# Reshaping a minibinder for a DUF465 protein

The target is a DUF465 domain-containing protein from Thermodesulfobacteriales, or one domain of it.

Target sequence: MDKELIRQYAEKNPEIRELFERHQSLERELENLLRRVYLTSEEEIRKKQIQKEKLALKDRIYALIKREGG

Starting binder, 92 residues: SSAKKKKLIKEMRALIREIKKIEKKLAKGEATEAELKKLMAQIDALEEAGRAALAEMAQEEPDEDSAEVHRLWVRFKNPSNRFQLIVSKAYY

Co-folded model of the target and the binder:
């Protein structure tokens, strides 16, 4: 994921900015979860949900960038 | 059962070795996306099996295999969590 490119578009596009901020927030939450060895079942479910949502946010961000560049 | 614990122990040891191997390849720029995805799937499957085994062991008398599962779980989760984060930052 090219974060520098995304930040440049986020400066001028509020929708890209919001999606990117959400993606970065989820990345920080994932880092916190993965610091622990023992996760509850609920935390394991949350880990998988974060990965799925991060992928969806990345795909949406690039789709918006393509429309602007294109 | 003791057979399930022994299988899990063997799989955790193998996966710890595989994680080290793939991380070395990744540091050299030699790991493929397919190799990373395969290892992520193996980690996910082993985490599911291990979590189920830990829950089952909490309901029974501990034995030597139970103790080994607990010791290996820590040794497995540390490198696997690090690997999952690396892949997530690069690909997710």

The target's site combines a nonpolar patch (L30, L34), a loop bearing V37 and Y38, acidic residues (E27, E31, E44) and a run of lysines (K47, K48, K54, K58). The binder meets it with helices 2 and 3 and its C-terminal tip.

All structures and effects here are computed, not measured, and come from comparing predicted interfaces. Each mutant is made from the template, the best design so far. Every swap is in the binder.

## E47R, L85V and K89R

Binder E47 pairs with target K47, L85 rests on target L30, E31 and L34, and K89 forms a salt bridge with target E31. With these three swaps, the predicted grip loosens greatly.

R47 now faces a like charge, the shorter V85 loses target L30, and R89 keeps the bridge but leaves target E27. Repulsion and thinner packing probably both contribute.

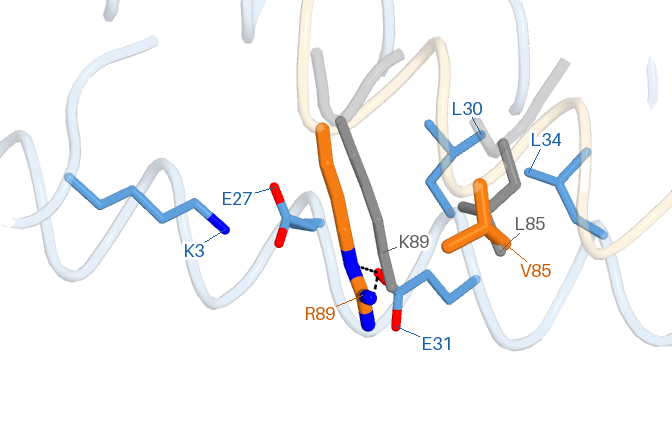
K89R and L85V are shown with target E27, L30, E31 and L34, old side chains in gray, new ones in orange and target residues in blue. The close-ups each come from a single predicted structure, whose polar contacts are dashed; the text goes by what most predictions agree on, which may be fewer bonds.

## E47D, S88N and Y92H

Binder E47 bridges to target K47, S88 hydrogen-bonds to target K54, and Y92 lies against target Q51. Assessed by prediction, the mutant underperforms the template.

D47 keeps the bridge, but N88 gives up the bonds to target K54 and touches L30, while H92 shifts to target L55. The lost hydrogen bonds are a plausible cost.

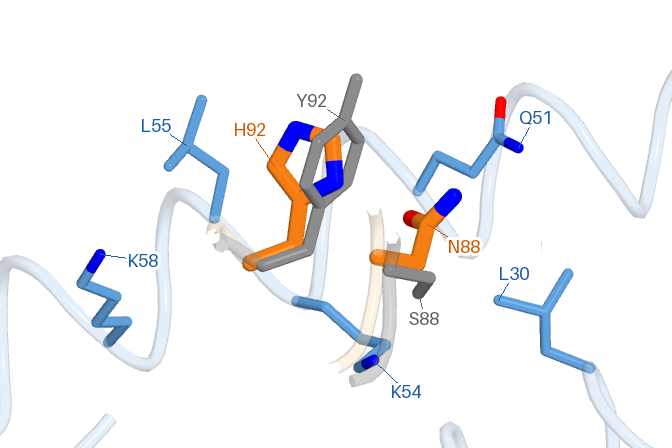
Y92H and S88N appear with target L30, Q51, K54 and L55.

## Q84W and A90L

Binder Q84 touches target L34 and hydrogen-bonds to target K47, while A90 bonds to target M1, backbone to backbone. I'd call this pair a heavy loser for predicted binding.

The mutant cannot be placed reliably, so its contacts are unknown. Tryptophan may be too bulky for the glutamine's space.

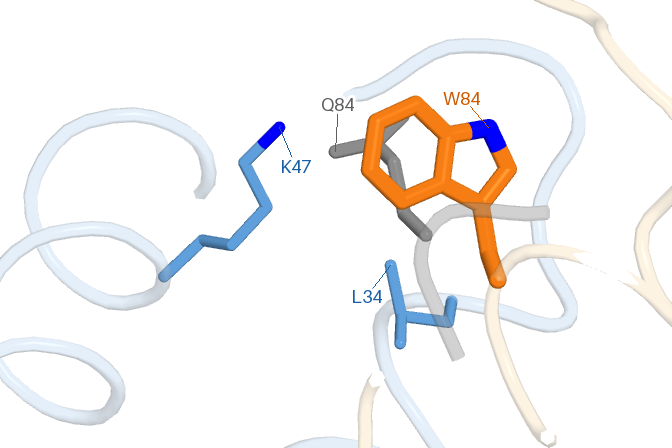
Q84W is drawn beside target L34 and K47.

## Q84L, K89L and A90L

Leucines replace binder Q84, K89 and A90, which make polar contacts with target K47, E31 and M1 respectively. The modelled grip is thereby much loosened.

No dependable binding arrangement emerges. Leucine's side chain can form neither a hydrogen bond nor a salt bridge, which may matter at positions 84 and 89.

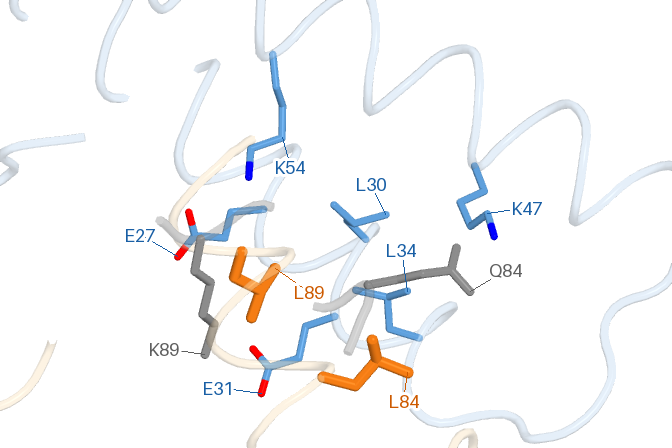
K89L and Q84L are shown among target E27, E31, L34 and K47.

## W73A and K77A

In helix 3, binder W73 leans on target Y38, while K77 touches target V37 and pairs with target E44. The double alanine mutant is predicted to underperform the template.

A73 only grazes target Y38, and A77 retains target V37 but has no salt bridge. Either loss could matter, since the swaps come together.

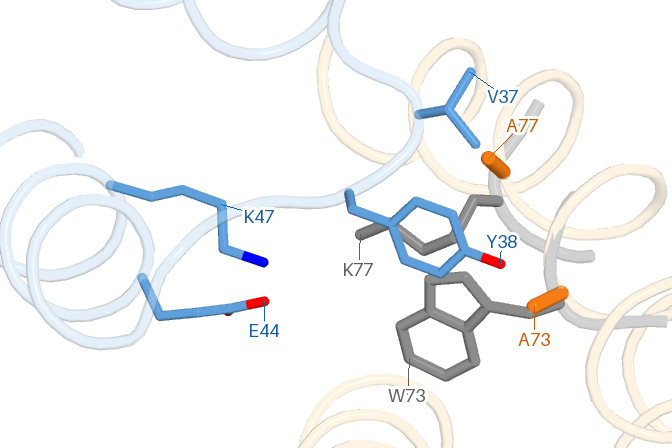
K77A and W73A appear with target V37, Y38 and E44.

## S88T, K89E and A90E

Binder S88, K89 and A90 engage target K54, E31 and M1 respectively. I'd call these swaps a loser for expected affinity.

T88 touches target L30 instead of bonding to K54, and E90 scarcely reaches target M1. E89 brings negative charge beside target E27 and E31, probably turning attraction into repulsion.

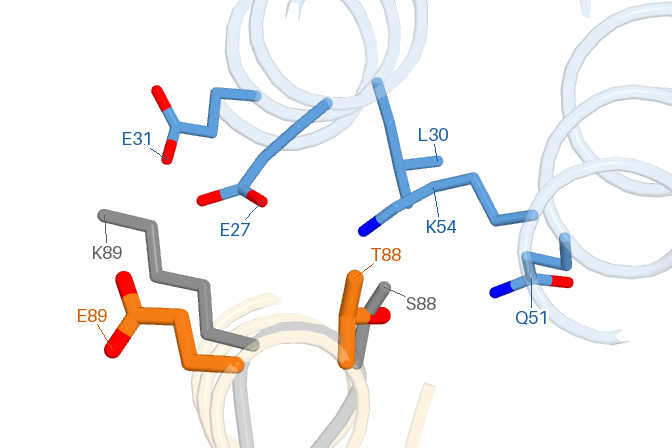
K89E and S88T are drawn with target E27, L30, E31 and K54.

## N81R, Q84E and Y92R

Binder N81 hydrogen-bonds to the target backbone at L34 and R36, Q84 bonds to target K47, and Y92 touches target Q51. Making all three charged sharply weakens the predicted grip.

The complex is too uncertain to read. Bonds to a backbone demand precise geometry, which a long arginine may fail to reproduce.

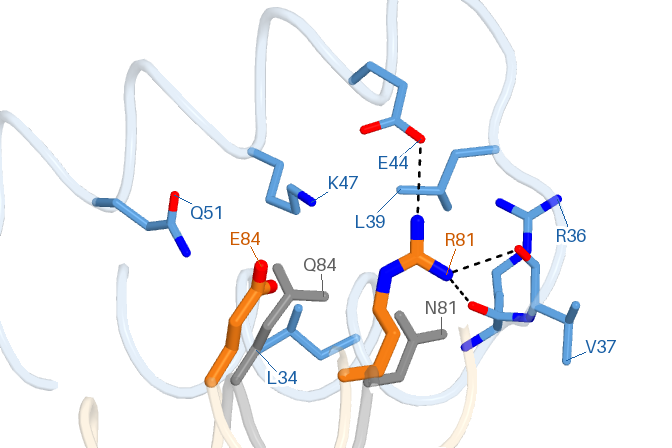
N81R and Q84E are shown with target L34, R36 and K47.

## N81D and K89L

Binder N81 holds the target backbone, and K89 pairs with target E31. In prediction, this mutant falls far short of the template.

D81 has no lasting contact, probably because aspartate lacks asparagine's hydrogen-bond donor. L89 lies across target E27, L30 and E31 without a bridge. Some contacts appear elsewhere, but bonds to target E44, K47 and K54 are lost.

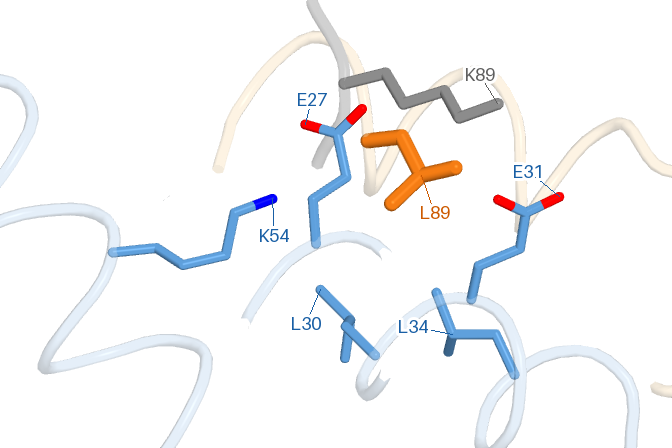
K89L appears with target E27, L30 and E31.

## W73F and Y92W

Binder W73 meets target Y38, while Y92 touches target Q51 and bonds through its backbone to target H23. I'd call these aromatic swaps a major loser for modelled binding.

The binder's position becomes uncertain, leaving no contacts to explain the result. Aromatic character alone seems insufficient.

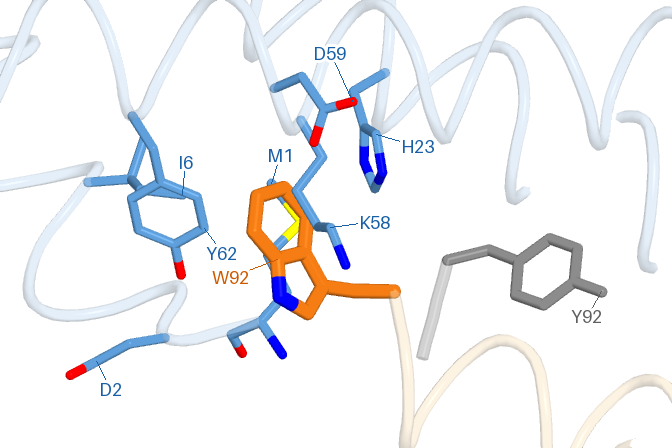
Y92W, laid onto the template's pose, is shown with target M1, H23, K58 and Y62.

## D44Y, W73M and A90M

Binder D44 pairs with target K48, W73 contacts target Y38, and A90 bonds to target M1. These swaps loosen the computed grip.

Y44 touches target K48 without a salt bridge, and M73 makes no stable contact; both are likely costs. Binder R51 also loses its bridge to target E44, while M90 preserves the backbone bond.

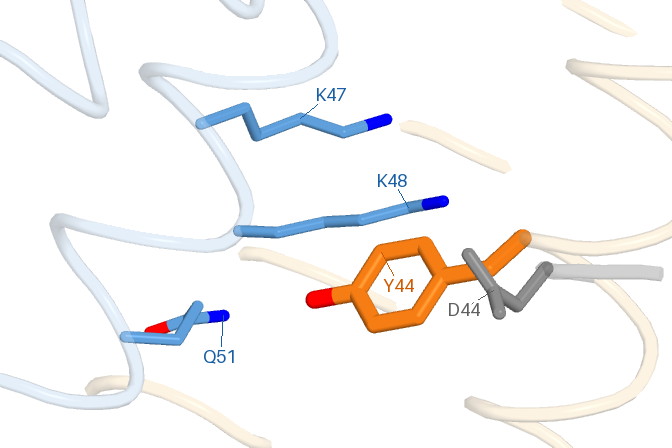
D44Y is drawn with target K47, K48 and Q51.

## E30I, W73F and Y92F

Binder E30 occupies a loop with no regular target partner, whereas W73 and Y92 touch target Y38 and Q51. The mutant trails the template in predicted binding.

I30 stays out of contact and F92 keeps the tyrosine's interactions, but F73 loses target Y38. The smaller ring at 73 is therefore the likeliest cause.

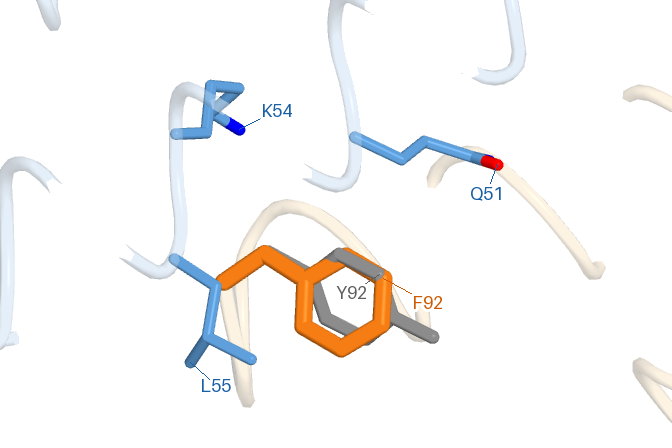
Y92F appears beside target Q51, K54 and L55.

## D44W and E47Y

Binder D44 and E47, on helix 2, pair with target K48 and K47. I'd call these swaps a severe loser for predicted affinity.

No trustworthy complex results. Bulky neutral rings probably suit these lysines less well than acids do.

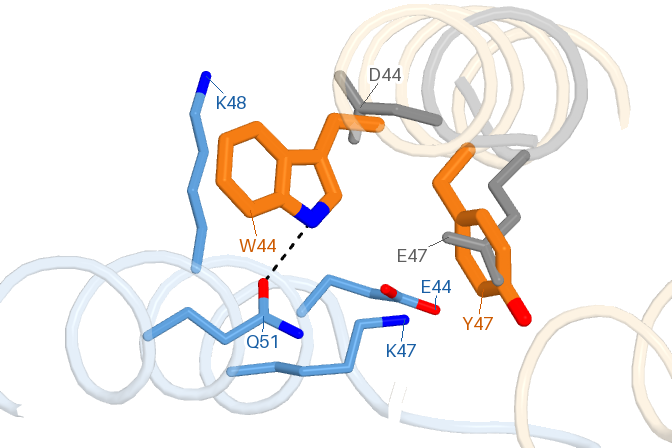
E47Y and D44W are shown with target E44, K47 and K48.

## E47Q, H70F and A90I

Binder E47 bridges to target K47, H70 brushes target Y38, and A90 bonds to target M1. So altered, the binder has a much looser predicted grip.

Q47 offers a hydrogen bond in place of the bridge, F70 has no persistent partner, and I90 keeps its backbone bond. Binder K89 also leaves target E27. The lost charge may contribute, though these modest changes hardly explain so large a drop.

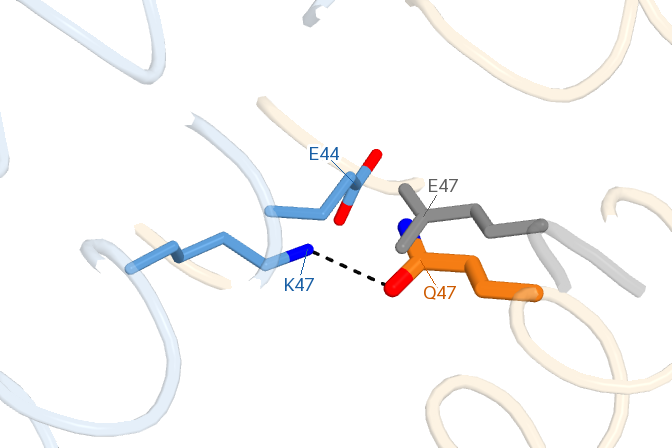
E47Q is drawn beside target E44 and K47.

## K77V and N78W

Binder K77 touches target V37 and bridges to target E44, but sits near the like-charged K47; N78 just reaches target V37. Assessed by prediction, the mutant performs about like the template and is not carried forward.

V77 retains target V37, and W78 lies against target R35 and V37. Either the bridge is dispensable, or new packing and reduced repulsion offset its loss.

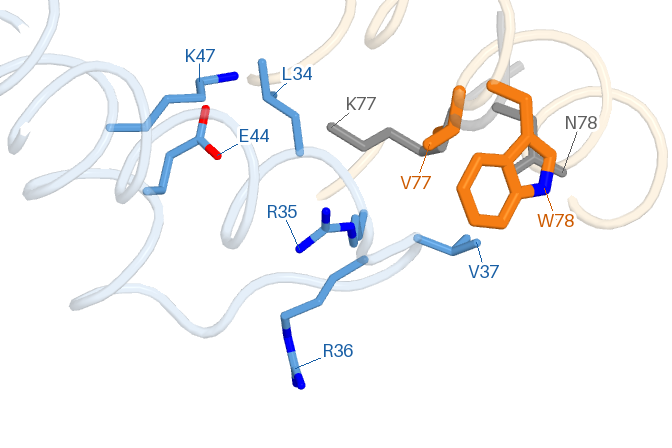
K77V and N78W appear with target R35, V37, E44 and K47.

## K37R and D44E

On helix 2, binder K37 has no lasting target contact, and D44 pairs with target K48. I'd call this pair a winner for predicted binding, and it becomes the template.

Binder E44 keeps the bridge and now also nestles against target K48, while R37 remains unengaged. Glutamate's extra reach may explain the gain, although neither swap is tested alone.

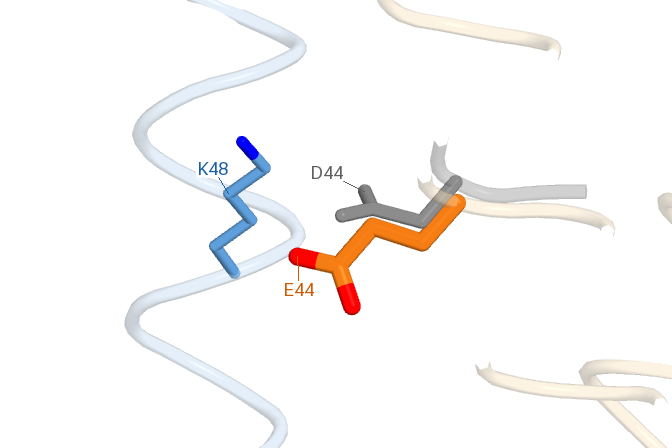
D44E is shown beside target K48.

## K28A, L36A and R75E

Binder K28, L36 and R75 lie in helices 1, 2 and 3, none in sustained contact with the target. Swapping them greatly tightens the predicted grip, and this mutant becomes the template.

The new residues make no stable contacts either. Elsewhere, binder E33 gains a bridge to target K58, and H70 and V74 settle against target Y38 and V37, while binder E44 loses its packing against target K48. The effect seems indirect, perhaps through altered helix seating or a lower positive charge near a lysine-rich site.

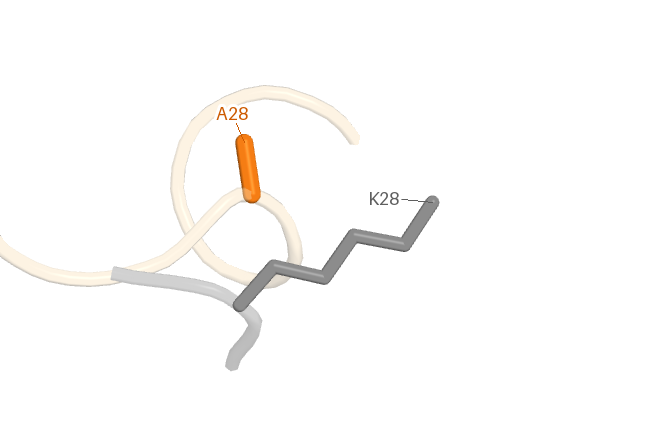
K28A is shown with the old binder laid onto the new pose and no target residue near enough to draw.

## E47D, K77R and K89E

Binder E47 pairs with target K47, K77 touches target V37, and K89 pairs with target E31. The mutant's computed binding falls far below the template's.

D47 keeps its bridge, and R77 adds a bond to the backbone of target V37. E89 trades target E31 for K3 and sits near the acidic E27, while binder E33 loses target K58. Charge reversal at 89 is again a suspect.

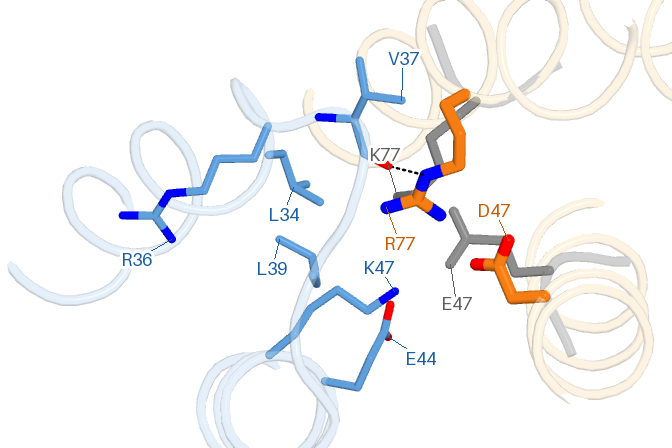
K77R and E47D appear with target V37, E44 and K47.

## E33D, N81W and S88E

Binder E33 bridges to target K58, N81 holds the target backbone, and S88 bonds to target Q51 and K54. I'd call this trio a big loser for expected binding.

The prediction settles on no credible arrangement. Larger side chains at 81 and 88 may crowd places suited to small polar ones.

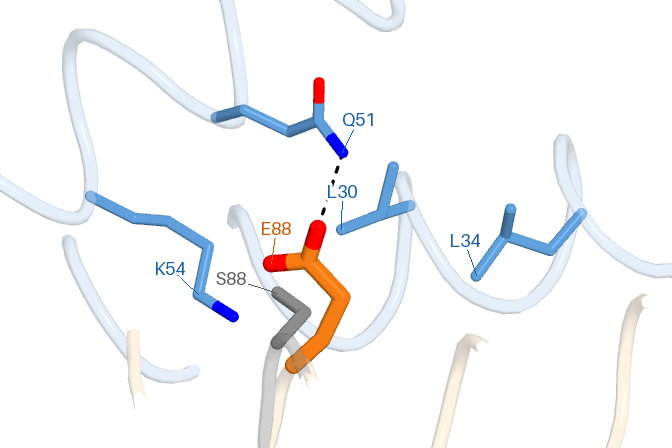
S88E is drawn with target L30, L34, Q51 and K54.

## M40Y, W73Y and K77M

Binder M40 skims target Q51, W73 touches target Y38 and bonds to the backbone of target V37, and K77 also contacts that valine. These swaps loosen the modelled grip greatly.

Y40 gains a hydrogen bond to target Q51, and Y73 and M77 still touch the loop. However, the backbone bond from position 73 disappears, as do binder H70's bond to target Y38 and E33's bridge to target K58. These losses probably outweigh the gain.

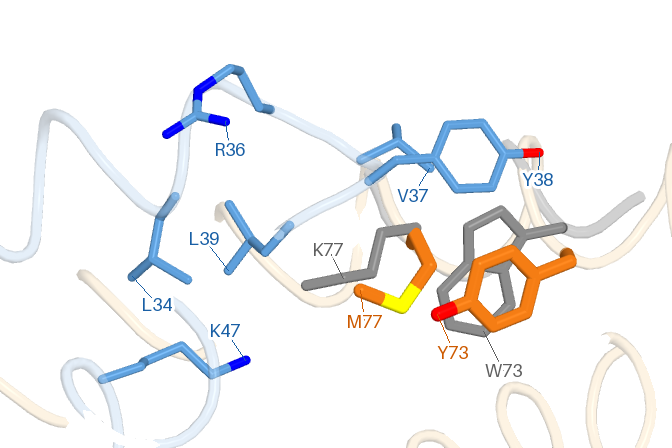
K77M and W73Y are shown with target V37, Y38 and K47.

## The resulting design

The best design carries K28A, L36A, K37R, D44E and R75E. It is predicted to bind far better than the start, with a confidently modelled interface.

Final sequence: SSAKKKKLIKEMRALIREIKKIEKKLAAGEATEAEARKLMAQIEALEEAGRAALAEMAQEEPDEDSAEVHRLWVEFKNPSNRFQLIVSKAYY

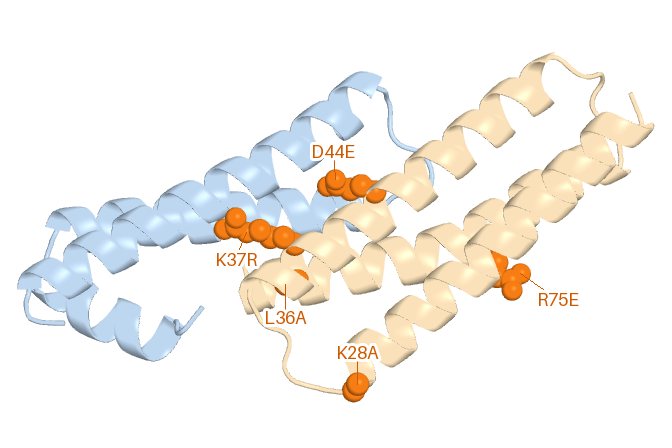
The whole final complex shows the target in pale blue, the binder in pale orange and the side chains changed from the start as orange spheres.

## What this target wants

The predictions favor keeping helix 3's contacts, though every swap comes with others, so individual roles are inferred. Small polar groups suit binder N81 and S88, which bond to the target backbone and to target Q51 and K54. Binder Q84 supplies an amide for target K47, L85 covers target L30 and L34, and positive K89 meets target E27 and E31. The target's V37 and Y38 appear to prefer tryptophan at binder position 73, supported by H70 and V74, while position 77 seems more tolerant. Binder residues 90 to 92 add backbone bonds, and Y92 adds ring packing.

On helix 2, the predictions favor acids at 33 and 47 for target K58 and K47, with R37 against target L55 and R51 paired with target E44. Glutamate is retained at binder position 44, although its bridge is not among the final contacts.

They disfavor reversing charge at binder positions 47 or 89, enlarging 81 or 88, shrinking W73, and trading the polar contacts at 81, 84 and 89 for hydrophobic bulk. Positions outside the interface also deserve attention, since the largest predicted gain comes from swaps with no steady target contact of their own.